# Changing a nanobody against a Rhodobacterales glycosyl transferase family protein

The surface this nanobody covers is a patch of short β-strands and neighboring loops, with an arginine contributed by a helix. It belongs to a glycosyl transferase family 28 C-terminal domain-containing protein from Rhodobacterales.

Target sequence: MIFLTVGTQLPFDRLVQSVDAWAEANPSVPVFAQVGAVGRQGYTPRHMDFAASLPAQDYDQRCKTARLVIAHAGTGSFIKALSMGTPLLAMPRRAEFGEHRNDHQVATANHFAGRDGISIVSDPTELAPAITRLLATDAVAPILSPYASDALLASIRTVIFDEQ

Starting nanobody: QVQLVESGGGLVQPGGSLRLSCAASGSISSFNRVGWYRQAPGEQRESVASMFAEGNISYADSVKGRFTISRDNAKNTVALQMNSLKPEDTAVYYCHAVEGDDYGGSEYWGQGTQVTVSS

Here is the predicted structure of the unmutated complex.
Amino acid sequence: MIFLTVGTQLPFDRLVQSVDAWAEANPSVPVFAQVGAVGRQGYTPRHMDFAASLPAQDYDQRCKTARLVIAHAGTGSFIKALSMGTPLLAMPRRAEFGEHRNDHQVATANHFAGRDGISIVSDPTELAPAITRLLATDAVAPILSPYASDALLASIRTVIFDEQ
Amino acid sequence: QVQLVESGGGLVQPGGSLRLSCAASGSISSFNRVGWYRQAPGEQRESVASMFAEGNISYADSVKGRFTISRDNAKNTVALQMNSLKPEDTAVYYCHAVEGDDYGGSEYWGQGTQVTVSS
Repeated sequence: MIFLTVGTQLPFDRLVQSVDAWAEANPSVPVFAQVGAVGRQGYTPRHMDFAASLPAQDYDQRCKTARLVIAHAGTGSFIKALSMGTPLLAMPRRAEFGEHRNDHQVATANHFAGRDGISIVSDPTELAPAITRLLATDAVAPILSPYASDALLASIRTVIFDEQ
Repeated sequence: QVQLVESGGGLVQPGGSLRLSCAASGSISSFNRVGWYRQAPGEQRESVASMFAEGNISYADSVKGRFTISRDNAKNTVALQMNSLKPEDTAVYYCHAVEGDDYGGSEYWGQGTQVTVSS
């Protein structure tokens, strides 16, 4: 099972449409998508199951049990995946496409780039190859320890503070 | 192992109707996804209608408003009601299901049933 999440407030059609196209080509791999909005306000998936929002406990369970989480590059996405040891593929929202007020998610993604279990793509055309590669490796992300290194804790605090 | 068996295909005139049925050997309520694909000669197989575990239903744009997917839990079947049929709907129709939710799914295909729309 792949879990796709875009947050609860804004659609992210570039991400959802690209993952939906991958799901069409890969019908044996179930995808569940939390998509924020559908219909006039957002793309409605055709090849994966979805919900606009999820209760927090259901969200956490899907993050924990997924083979791969695909997400917008919000700080919560990175922290959740690292705390649960689930591989993450993230794409940042961009202001130029009307997806966010600014490009803050690009900076957030840069803070987590290069970390084991974190993969970043900036262009939806990169999503399908990245999904296929990550599933083929059957990778297991490191679990964020309650005793995480001081350097990691400092990086997380910086990202959270900047997102205020 | 799940087996899927289609029925209800045939020859029909343009504007006519057909009802396809798919019988499953496993419980259809346990599928993550169940639905119908079709393949016309020389074309790639395409999704026609899908029913998901959360109750969402998806249709191809070319069939919206004409086709209706439904399930009958008592008969353990999935049906595709096809109305206002066009020559472009001529294809082999396949029942498709995906089972499992725990790090992998099992994918099942029926053998297909021919639908021909022609005068």

Residues are numbered sequentially along each chain, not by an antibody scheme. All structures and binding effects here are computed predictions, not measurements. Each mutant is built from the incumbent, the best design so far, and compared with it.

## Tryptophan in place of Glu107

In the binder's CDR3, Glu107 rests against target Ser28 and hydrogen-bonds to its backbone. Tryptophan here is predicted to make the binder inferior to the starting design, which stays the incumbent. The mutant cannot be placed reliably on the target; a bulky ring may suit this polar contact poorly.

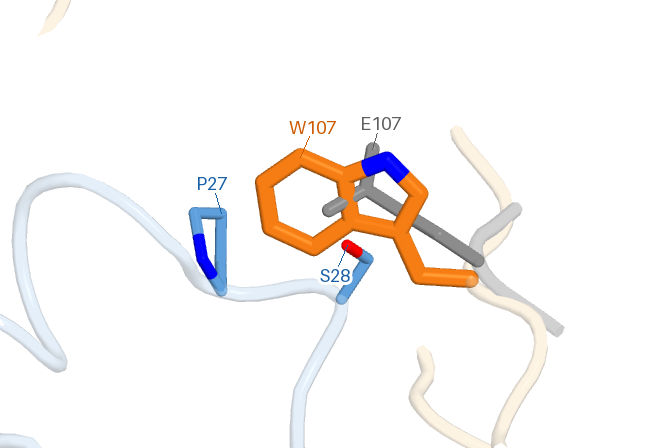
Tryptophan (orange) in place of binder Glu107 (gray), overlaid on the earlier pose beside target Pro27 and Ser28 (blue). The close-ups each come from a single predicted structure, whose polar contacts are dashed; the description keeps to bonds found in a majority of the models.

## Aspartate in place of Ser58

Binder Ser58, in CDR2, touches target Arg46 and hydrogen-bonds to its backbone. With aspartate, the modeled grip loosens, and serine stays. No dependable pose emerges. A negative charge near arginine sounds attractive, but aspartate cannot donate a hydrogen bond as serine does, which may matter more.

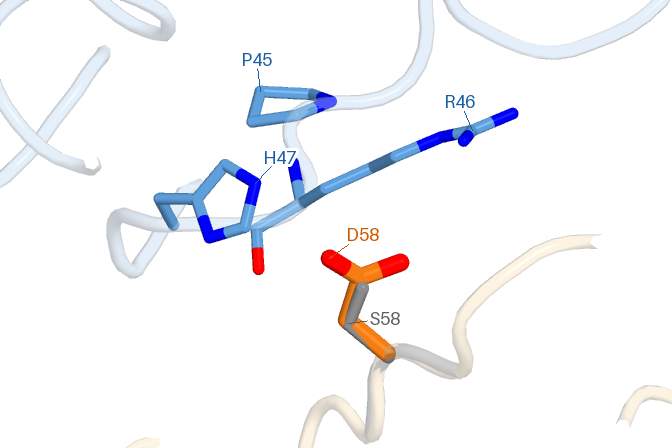
Aspartate in place of binder Ser58, overlaid near target Pro45, Arg46 and His47.

## Leucines in place of Gly100 and Tyr103

In CDR3, Gly100 has no steady partner, while Tyr103 lies against target Thr65 and makes a backbone hydrogen bond to target Arg67. Think of leucine at both positions as a predicted upgrade; this mutant becomes the incumbent.

Binder Leu100 now meets target Met1 and Pro30, while Leu103 only grazes target Arg67. Target Ser28 loses its contact with binder Val98 and its hydrogen bond with binder Glu107. The new nonpolar contact may outweigh these losses, but neither leucine can be credited alone.

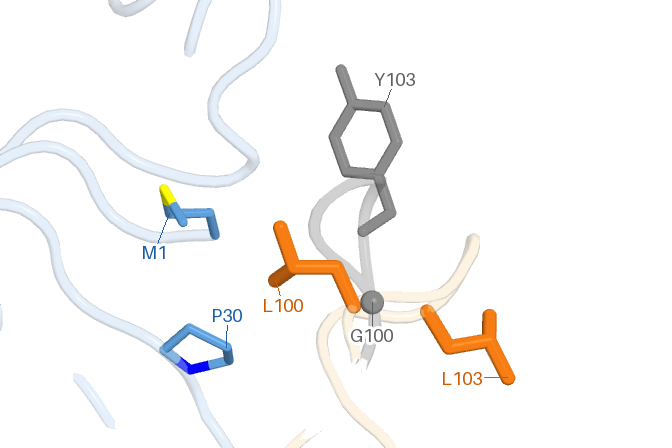
Leucines in place of binder Gly100 and Tyr103, with target Met1 and Pro30.

## Tyrosine in place of Asn56, glutamine in place of Leu103

Binder Asn56, in CDR2, hydrogen-bonds to target Asp49 and to the backbone of target Phe50, against which it also rests. Binder Leu103 brushes target Arg67. Set against the incumbent, the double mutant is computed to bind far worse and is dropped. Its placement is uncertain. Losing the asparagine's hydrogen bonds is a plausible cause, though the glutamine could contribute.

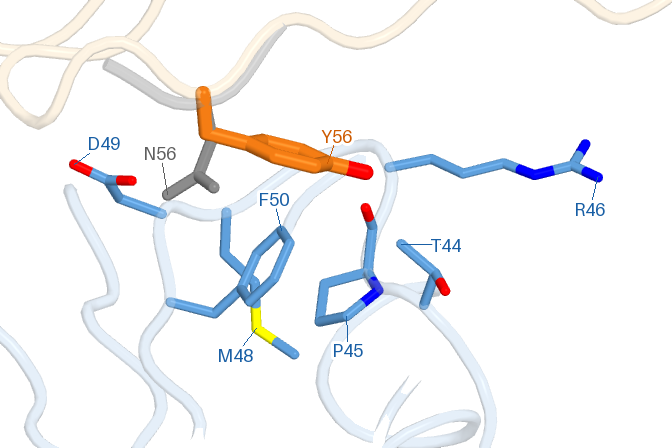
Tyrosine in place of binder Asn56, overlaid near target Arg46, Met48, Asp49 and Phe50.

## Phenylalanine in place of Arg33

Arg33, in CDR1, only skims target Pro27 and His47. Checked computationally, phenylalanine looks like a large downgrade, so arginine remains. There is no trustworthy pose, and the arginine's faint contacts do not explain so large a loss.

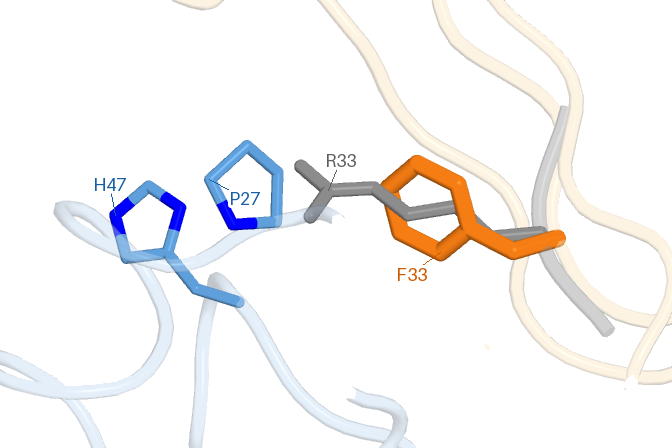
Phenylalanine in place of binder Arg33, overlaid near target Pro27 and His47.

## Aspartate in place of Asn56

This change keeps the shape of binder Asn56, the partner of target Asp49 and Phe50, but adds a charge. It is expected to make the binder far inferior to the incumbent and is discarded. No clear pose results. Aspartate lacks the amide's hydrogen-bond donor and probably repels target Asp49.

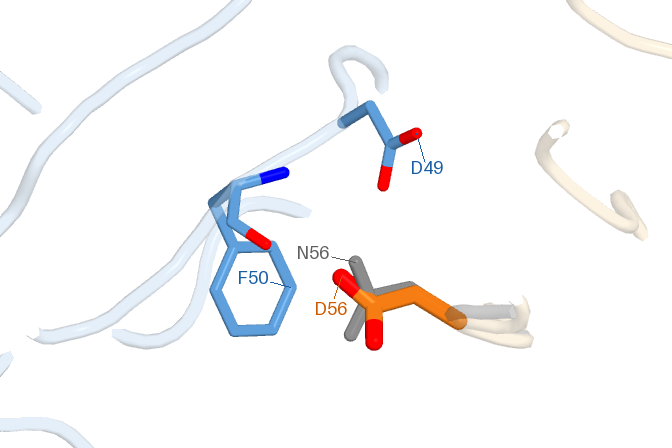
Aspartate in place of binder Asn56, overlaid near target Asp49 and Phe50.

## Tyrosine in place of Leu100

Binder Leu100 sits against target Met1 and Pro30. With tyrosine, the predicted grip loosens sharply, and leucine stays. The mutant finds no convincing placement, perhaps because the long, rigid ring needs more room than this spot offers.

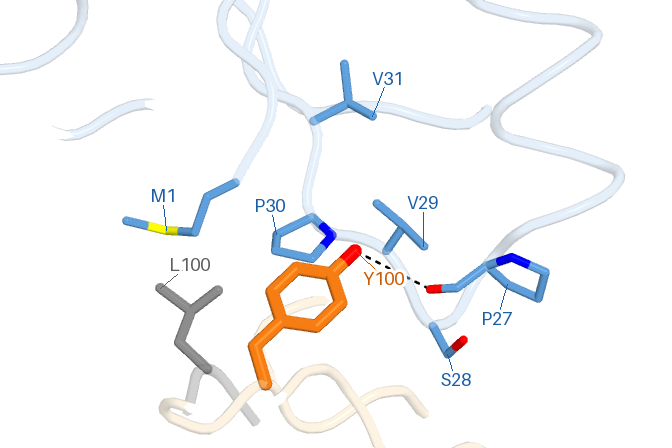
Tyrosine in place of binder Leu100, with target Met1 and Pro27 through Val31.

## Arginine in place of Gly104

Gly104, in CDR3, lightly brushes target Met1, Pro30 and Arg67. Think of arginine here as an upgrade to modeled binding, and it is carried forward. Yet Arg104 makes no lasting contact with the target, and binder Leu100 loses its hold on target Pro30. The contacts do not explain the gain.

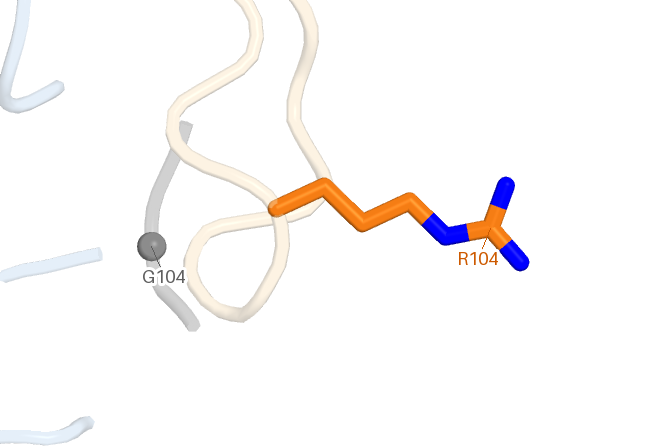
Arginine in place of binder Gly104, with no target residue close enough to draw.

## Leucine in place of Asn32

Binder Asn32, in CDR1, leans on target Pro30. Compared with the incumbent, the leucine mutant has far inferior predicted binding and is set aside. Its pose is unresolved. Leucine might seem a good neighbor for proline, but this site may need a group that can hydrogen-bond, or a flatter shape.

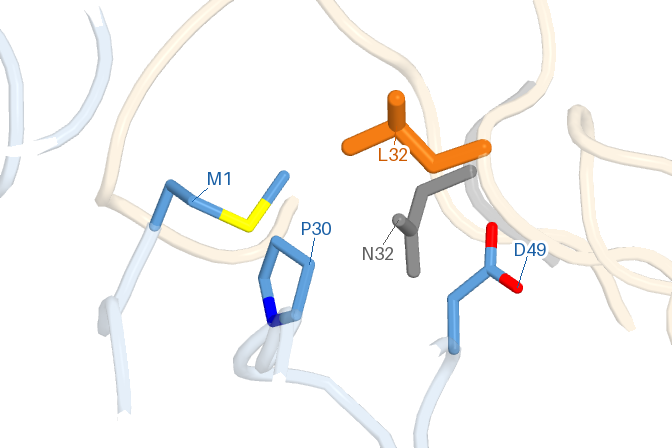
Leucine in place of binder Asn32, overlaid near target Met1, Pro30 and Asp49.

## Valine in place of Ala53, leucine in place of Tyr59

In CDR2, Ala53 makes a backbone hydrogen bond to target Asp49, and Tyr59 just reaches target Arg46. In the model, the pair looks like a severe downgrade, and neither change is kept. No reliable pose appears. Branched valine may crowd the backbone bond, but its effect cannot be separated from the leucine's.

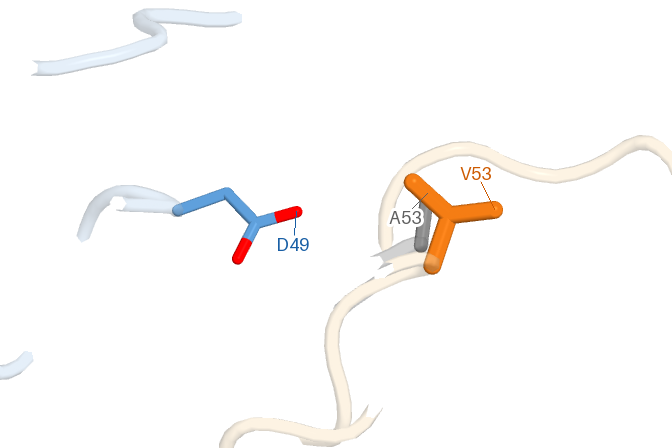
Valine in place of binder Ala53, overlaid near target Asp49.

## Tyrosine in place of Asn32

Binder Asn32, still resting on target Pro30, now becomes tyrosine. The change is predicted to make the binder far superior, and this mutant takes over as incumbent.

Binder Tyr32 lies against target Pro30, Val31 and Asp49 and hydrogen-bonds to the backbones of Val31 and Asp49. Its flat ring probably supplies a broad packing surface while carrying a hydroxyl to backbone groups that asparagine cannot reach. Leucine offers neither ring nor hydroxyl, which fits its result.

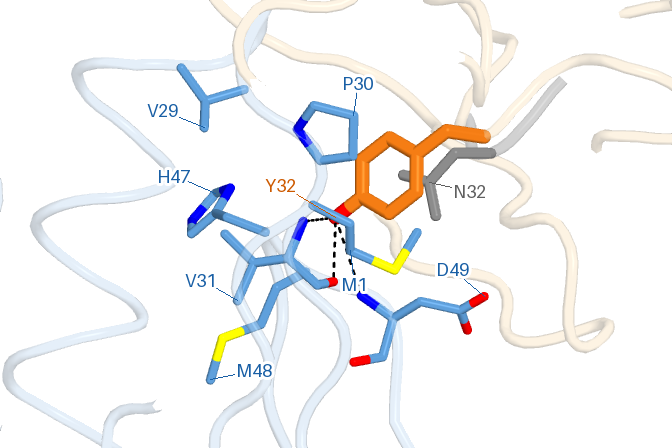
Tyrosine in place of binder Asn32, with target residues including Pro30, Val31 and Asp49.

## Tyrosine in place of Leu103

In this incumbent, binder Leu103 rests against target Arg67. With the original tyrosine restored, the computed grip neither tightens nor loosens appreciably, so leucine stays. Tyr103 touches target Arg67 and Asp138 and makes a backbone hydrogen bond to that arginine, while binder Tyr32 gains contact with target Met1. Extra contacts need not improve a prediction.

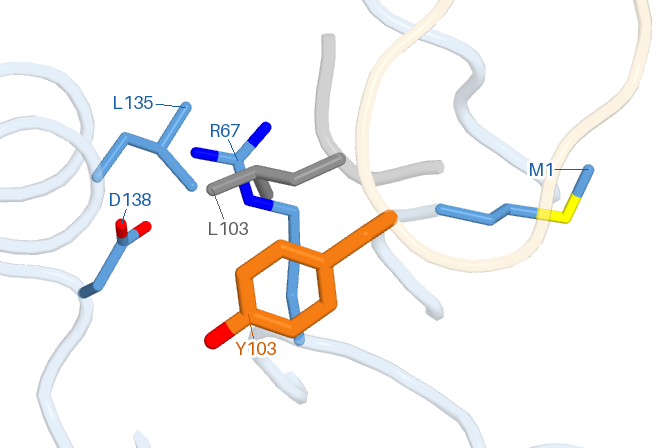
Tyrosine in place of binder Leu103, with target Met1, Arg67, Leu135 and Asp138.

## Histidine in place of Glu54

Glu54, in CDR2, touches target Phe32 and Asp49 and forms a salt bridge with target Arg62. It also makes a backbone hydrogen bond to Asp49, despite their like charges. Think of histidine as neutral for predicted binding; glutamate is retained.

His54 keeps the backbone bond and touches target Phe32 and Ala51. Losing the salt bridge may be offset by relief from the repulsion.

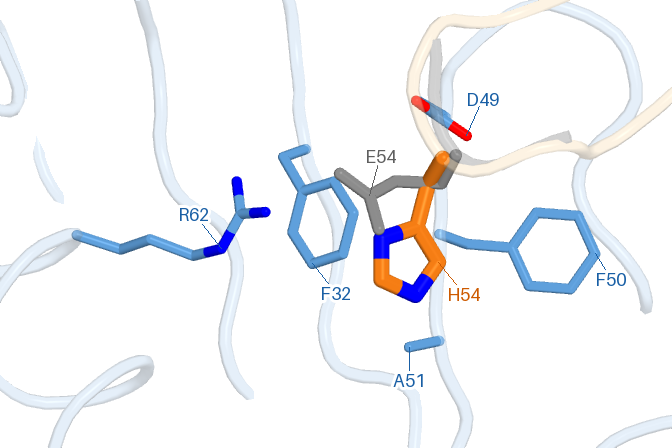
Histidine in place of binder Glu54, with target Phe32, Asp49, Ala51 and Arg62.

## Alanine in place of Phe52

Phe52, in CDR2, spreads across target His47, Met48 and Asp49. Set against the incumbent, the alanine mutant shows far weaker predicted binding and is dropped. It has no dependable pose. A methyl group presumably leaves a gap where the ring covers the target.

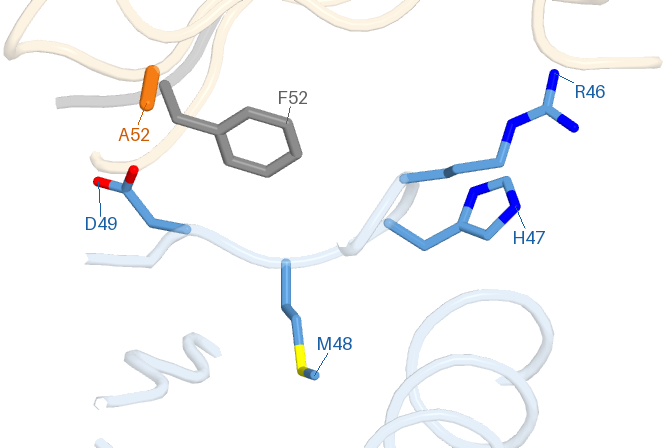
Alanine in place of binder Phe52, overlaid near target Arg46 through Asp49.

## Glycine in place of Leu100, tyrosine in place of Leu103

These changes restore the starting residues. By now binder Leu100 only grazes target Met1, while Leu103 rests on target Arg67. Checked computationally, the reversal looks like a wash, and the incumbent stands.

Binder Gly100 skims target Met1 and Pro30, and Tyr103 lies against target Arg67. The leucines' earlier advantage seems to depend on context, fading once binder Tyr32 and Arg104 are present.

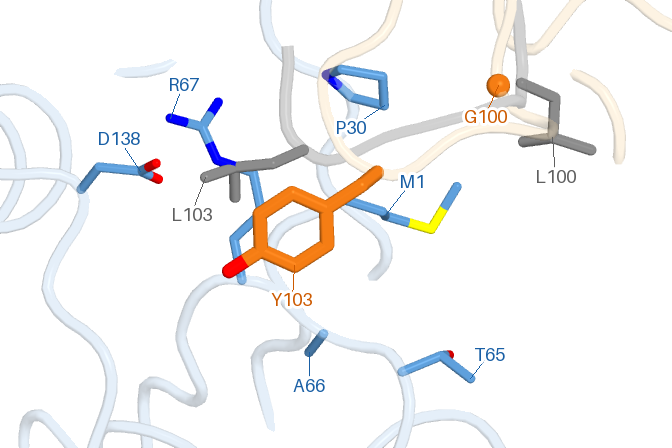
Glycine and tyrosine in place of binder Leu100 and Leu103, with target residues including Met1, Pro30 and Arg67.

## The resulting design

The best design overall carries tyrosine in place of Asn32, leucines in place of Gly100 and Tyr103, and arginine in place of Gly104. It is predicted to bind far better than the start, with a confidently modeled interface.

Final sequence: QVQLVESGGGLVQPGGSLRLSCAASGSISSFYRVGWYRQAPGEQRESVASMFAEGNISYADSVKGRFTISRDNAKNTVALQMNSLKPEDTAVYYCHAVELDDLRGSEYWGQGTQVTVSS

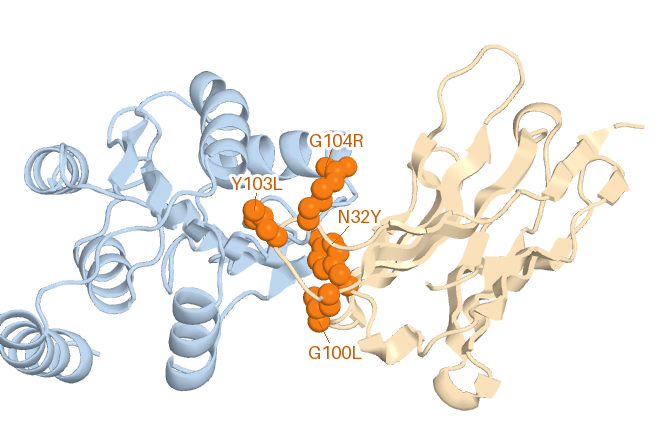
The final complex, with the target pale blue, the binder pale orange and the changed side chains as orange spheres.

## What this target wants from a binder

The predictions favor a binder that engages the target from Arg46 to Phe50 and around Pro30, combining aromatic packing with hydrogen bonds to the backbone. On the binder, that means tyrosine at 32, the ring of Phe52, a neutral amide at 56 and a small hydroxyl at 58. Binder Ala53 adds a backbone bond, and framework Asp61 forms a salt bridge with target Arg46, though neither is tested alone.

Other binder positions are more forgiving: 54 accepts glutamate or histidine, and 103 leucine or tyrosine. Arginine is favored at 33 and 104 for reasons the contacts leave open.

The predictions argue against aspartate at binder positions 56 or 58, leucine at 32, alanine at 52, phenylalanine at 33, and bulky aromatics such as tyrosine at 100 or tryptophan at 107.